# Mutations in an antibody Fv against a Thalassotalea HPt domain-containing protein

The target is an HPt domain-containing protein from Thalassotalea.

Target sequence: MEHLNTQIISEYTKALGKDVFLQTIDLYEQQAATYFTHLAEAVAKADYHAWQQHCHIMKSAAGNVGLNSLHQLLGSVEYSKDDFSQLNNELLKMRELHQLSLVELKKWLA

Starting Fv, numbered sequentially along each chain: VH: EVQLVESGGGLVQPGGSLRLSCAASGFNILIFDMHWVRQSPGKGLEWVARIGRFPIDTRYADSVKGRFTISADTSKNTAYLQMNSLRAEDTAIYYCSRALFFGIGLPEYWGQGTLVTVSS VL: DIQMTQSPILLSASVGDRVTITCRASQDIDGDVAWYQQRTNGSPRLLIYSDRFLVSGVPSRFSGSRSGTDFTLTISSLQPEDIADYYCQQSKSDPLTFGAGTKVEIK

All structures and binding outcomes here are predicted, and none is measured.

## Heavy-chain I56L

Applied to the starting design, the first reference, heavy-chain I to L at position 56 is predicted to be strongly detrimental to binding. In CDR-H2, isoleucine contacts target Y12, A15 and L16, whereas leucine keeps only Y12. Both are hydrophobic and equal in size, so side-chain shape probably matters here.

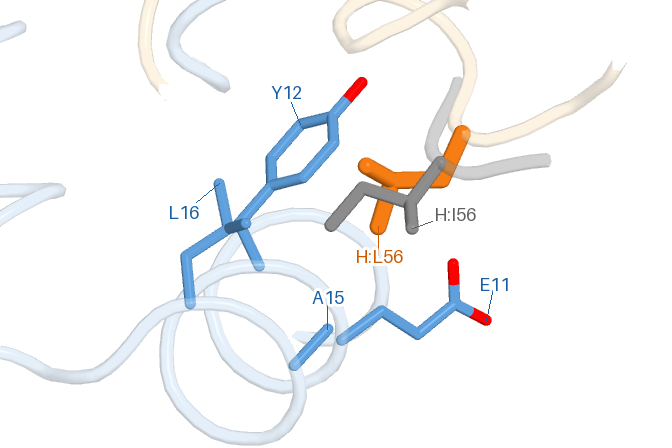
Heavy-chain I56L near target Y12, A15 and L16, with the old side chain gray, the new orange and target residues blue. Throughout, dashed lines are the polar contacts of just the one model drawn; only those that persist from model to model count as bonds in the text.

## Heavy-chain P55Q and F102A, light-chain S91A

Heavy-chain P to Q at position 55 and F to A at 102, with light-chain S to A at 91, seem to hurt predicted binding severely. Of the original residues, only F102 has a steady contact, with target A61. The variant cannot be placed reliably, leaving the cause unresolved.

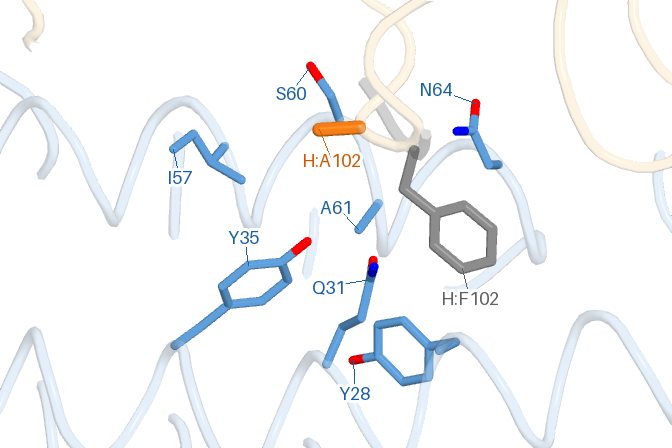
Heavy-chain F102A with target I57, S60 and A61.

## Heavy-chain F54Y, L100Q and F102L

Compared with the reference, heavy-chain F to Y at position 54, L to Q at 100 and F to L at 102 are predicted to reduce affinity. Position 54 trades packing against target Y12 and N64 for a hydrogen bond to E11. Both mutated CDR-H3 residues gain backbone bonds to target Q31, but the binder shifts and loses CDR-H1 contacts with V20 and Q23, which may outweigh the gains.

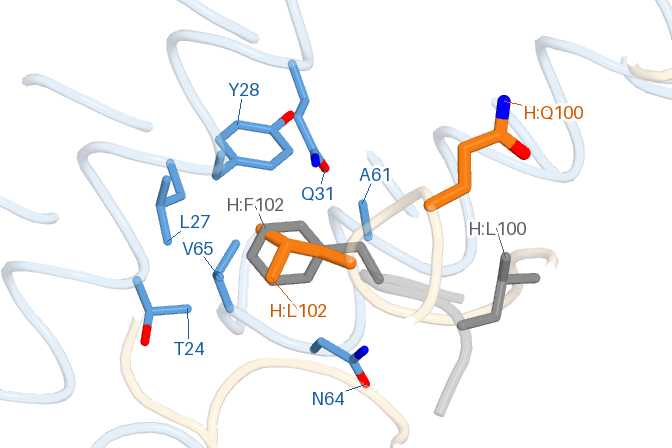
Heavy-chain F102L and L100Q with target L27, Y28 and Q31.

## Light-chain R52S

Upon light-chain R to S at position 52, the complex is expected to form about as readily, and the reference stays. Either side chain only grazes target H49.

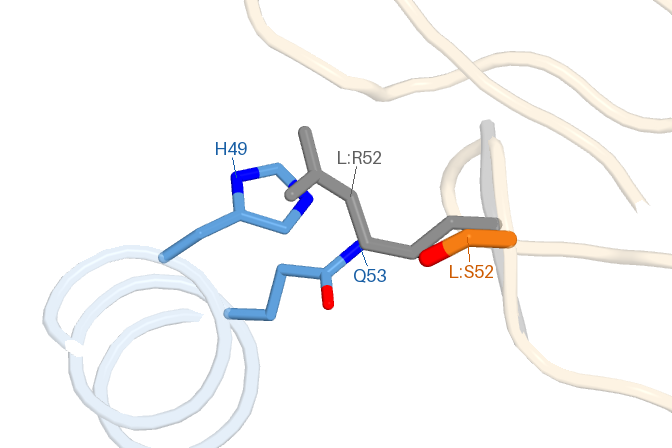
Light-chain R52S with target H49 and Q53, the old binder overlaid on the new pose.

## Heavy-chain R53P, light-chain G31I and R52S

For heavy-chain R to P at position 53, with light-chain G to I at 31 and R to S at 52, the computed verdict is beneficial. Proline rests against target Y12, whereas arginine met L16. Isoleucine adds packing that glycine lacked, against target Q53 and H56, and serine hydrogen-bonds to H49 and Q53. The contributions cannot be separated, and all three enter the new reference.

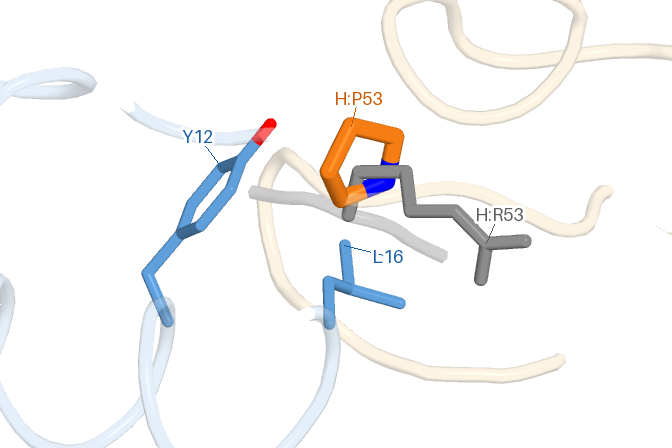
Heavy-chain R53P with target Y12 and L16.

## Heavy-chain G103S

In this binder, heavy-chain G to S at position 103 is predicted to be neutral for binding and is not kept. A backbone hydrogen bond to target S60 gives way to a marginal contact with N64, suggesting that this bond is dispensable.

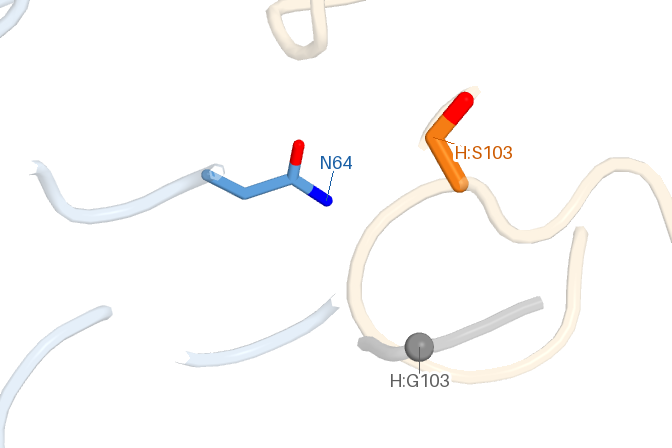
Heavy-chain G103S with target N64, the old binder overlaid on the new pose.

## Heavy-chain I56Y, light-chain I31Q and Y49L

Heavy-chain I to Y at position 56, with light-chain I to Q at 31 and Y to L at 49, appears to hurt modelled binding greatly. In the reference, the isoleucines cover target Y12, A15, Q53 and H56, while the tyrosine brushes I57. Both patches may be disrupted, but no reliable pose emerges to show it.

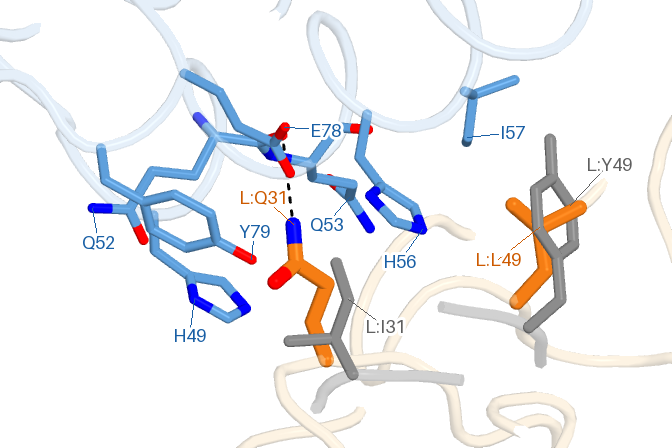
Light-chain I31Q and Y49L with target Q53, H56 and I57.

## Heavy-chain G103N

Heavy-chain G to N at position 103 is predicted to preserve the affinity of the reference, which stays unchanged. The backbone bond to target S60 passes from this position to heavy-chain F102, and asparagine makes no lasting contact.

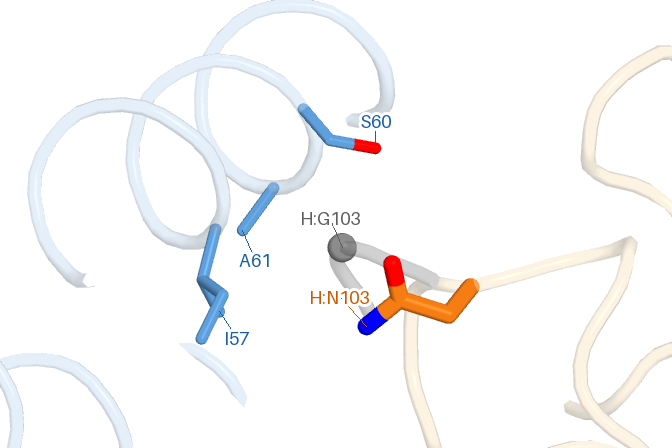
Heavy-chain G103N with target I57, S60 and A61.

## Light-chain D51A

With light-chain D to A at position 51, the complex is expected to form less readily. Alanine cannot replace the aspartate's hydrogen bond to target H49, which plausibly explains the loss.

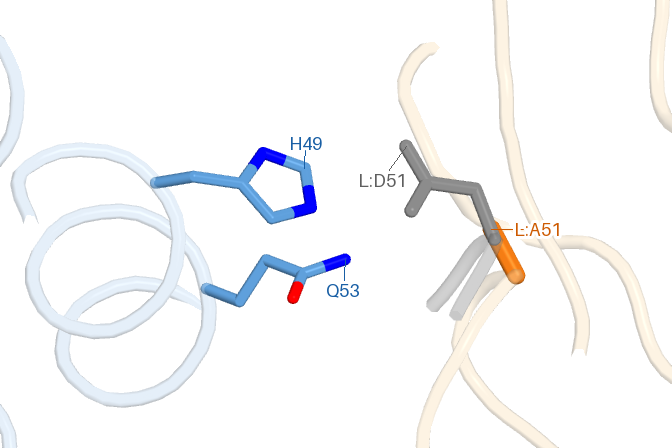
Light-chain D51A with target H49 and Q53.

## Heavy-chain F102W

The computed verdict on heavy-chain F to W at position 102 is detrimental. Phenylalanine sits among target T24, Y28, A61, N64 and V65. Tryptophan lies against L27, Q31 and Y35 instead, perhaps because its larger ring does not fit the original site.

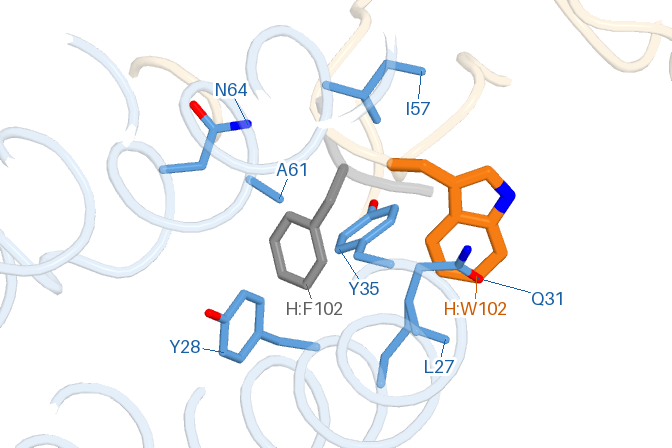
Heavy-chain F102W with target L27, Q31, Y35 and A61.

## Heavy-chain F54M, light-chain D32T and D51Q

Applied together, heavy-chain F to M at position 54 and light-chain D to T at 32 and D to Q at 51 are predicted to be highly detrimental. They remove an aromatic ring from target Y12 and N64, and carboxylates bonded to target H56 and H49. Without a dependable pose, the new contacts are unknown.

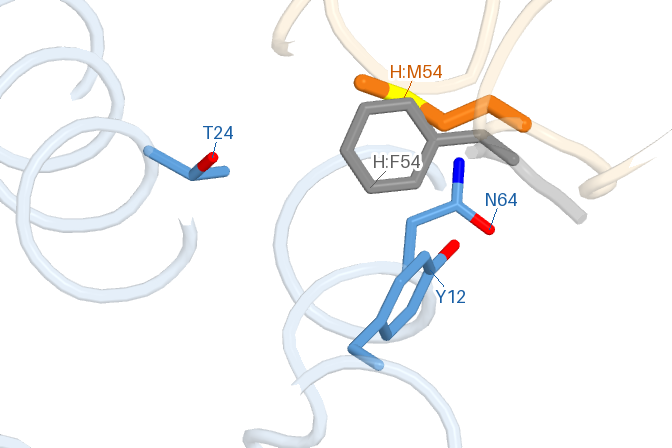
Heavy-chain F54M with target Y12, T24 and N64.

## Light-chain F53L

Light-chain F to L at position 53 seems to help predicted binding greatly and joins the reference. This CDR-L2 residue keeps its contact with target H54 and exchanges I57 for Q53. The smaller side chain may fit the helix better, though the contacts alone do not explain so large a gain.

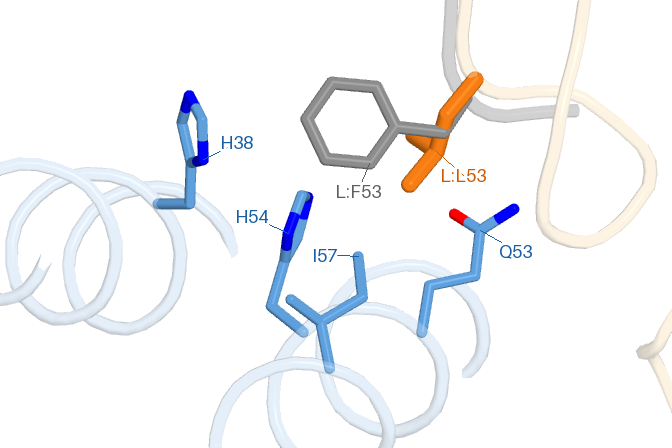
Light-chain F53L with target Q53, H54 and I57.

## Heavy-chain F102A, I104H and P107L

Relative to the reference, heavy-chain F to A at position 102, I to H at 104 and P to L at 107 are predicted to enhance affinity, and all are carried forward. Alanine retains target I57 and adds A61. Histidine hydrogen-bonds to target S60, which isoleucine only skimmed, while position 107 still has no steady contact. The same alanine appeared in an earlier losing variant, so its value may depend on context.

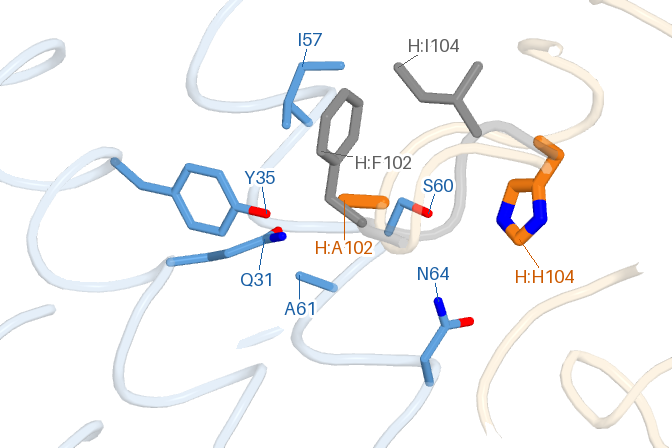
Heavy-chain F102A and I104H with target I57, S60 and A61.

## Heavy-chain L30K, light-chain D51N and L53Q

Upon heavy-chain L to K at position 30, with light-chain D to N at 51 and L to Q at 53, the complex is expected to form far less readily. Lysine retains target L16 and V20, and glutamine hydrogen-bonds to target Q53 and H54. Asparagine loses the aspartate's bonds to target H49 and Q53, a likely contributor given the earlier alanine result.

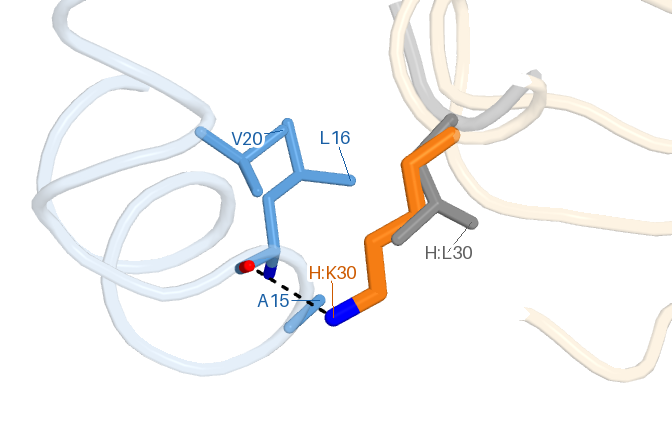
Heavy-chain L30K with target A15, L16 and V20.

## Heavy-chain A102G and G103Y, light-chain D32M

For heavy-chain A to G at position 102 and G to Y at 103, with light-chain D to M at 32, the computed verdict is strongly detrimental. Glycine swaps packing against target I57 and A61 for backbone bonds to S60 and N64. Tyrosine gains a hydrogen bond to target H56 as methionine loses one. Heavy-chain F101 also gives up contacts with target Q31, A61 and N64, suggesting a poorly seated loop.

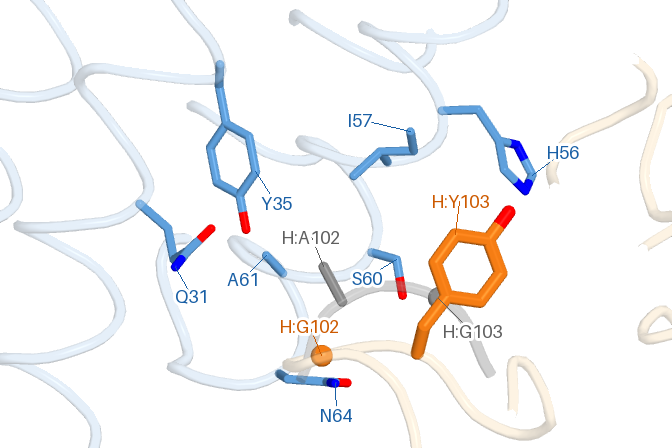
Heavy-chain A102G and G103Y with target H56, I57, S60 and N64.

## Heavy-chain L30M and F54N, light-chain D32K

In this binder, heavy-chain L to M at position 30 and F to N at 54, with light-chain D to K at 32, are predicted to be very detrimental. Methionine loses target V20, asparagine bonds to N64 but abandons Y12 and T24, and lysine scarcely reaches H56. Reduced packing and the lost aspartate bond may both contribute.

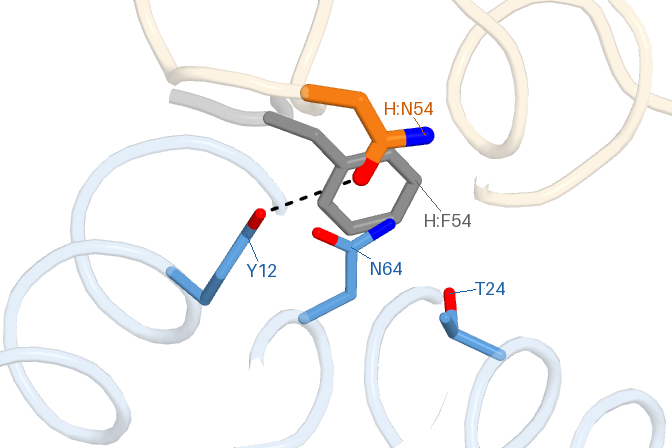
Heavy-chain F54N with target Y12, T24 and N64.

## Heavy-chain I31Q, F54I and G103T

Heavy-chain I to Q at position 31, F to I at 54 and G to T at 103 seem to hurt predicted binding. Position 31 remains peripheral, and threonine loses the backbone bond to target S60. Position 54 keeps only target Y12, while heavy-chain I56 loses Y12 and A15, so looser CDR-H2 packing is a possible cause.

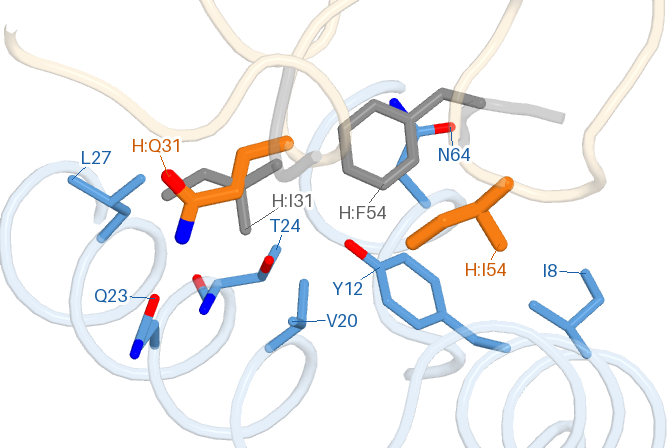
Heavy-chain I31Q and F54I with target Y12, Q23, T24 and N64.

## What the predictions favor

The best design carries heavy-chain R53P, F102A, I104H and P107L with light-chain G31I, R52S and F53L. It has a confidently modelled interface and is predicted to bind far better than the start.

Final sequence: VH: EVQLVESGGGLVQPGGSLRLSCAASGFNILIFDMHWVRQSPGKGLEWVARIGPFPIDTRYADSVKGRFTISADTSKNTAYLQMNSLRAEDTAIYYCSRALFAGHGLLEYWGQGTLVTVSS VL: DIQMTQSPILLSASVGDRVTITCRASQDIDIDVAWYQQRTNGSPRLLIYSDSLLVSGVPSRFSGSRSGTDFTLTISSLQPEDIADYYCQQSKSDPLTFGAGTKVEIK

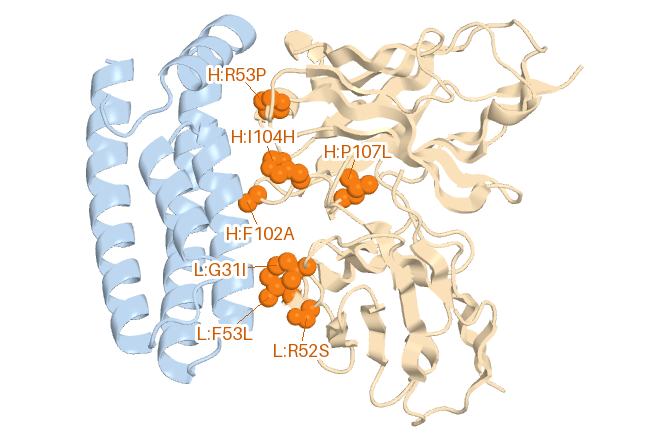
The final complex, with the target pale blue, the binder pale orange and mutated side chains as orange spheres.

On the heavy chain, the predictions favor hydrophobic side chains: L30 against target L16 and V20, and P53, F54 and I56 around target Y12. In CDR-H3, aromatic F101 spans target T24, L27, Y28, Q31, A61 and N64, followed by small A102 and by H104, which bonds to target S60.

On the light chain, they favor aliphatic I31 and L53 around target Q53, with aspartates at 32 and 51 bonding to target H56 and H49, respectively.

Single mutations argue against leucine at heavy-chain 56, tryptophan at heavy-chain 102 and alanine at light-chain 51. Replacing heavy-chain F54 or light-chain D32 is also disfavored, though tested only in combinations. Variants that gain hydrogen bonds while giving up established packing often fare worse in the predictions.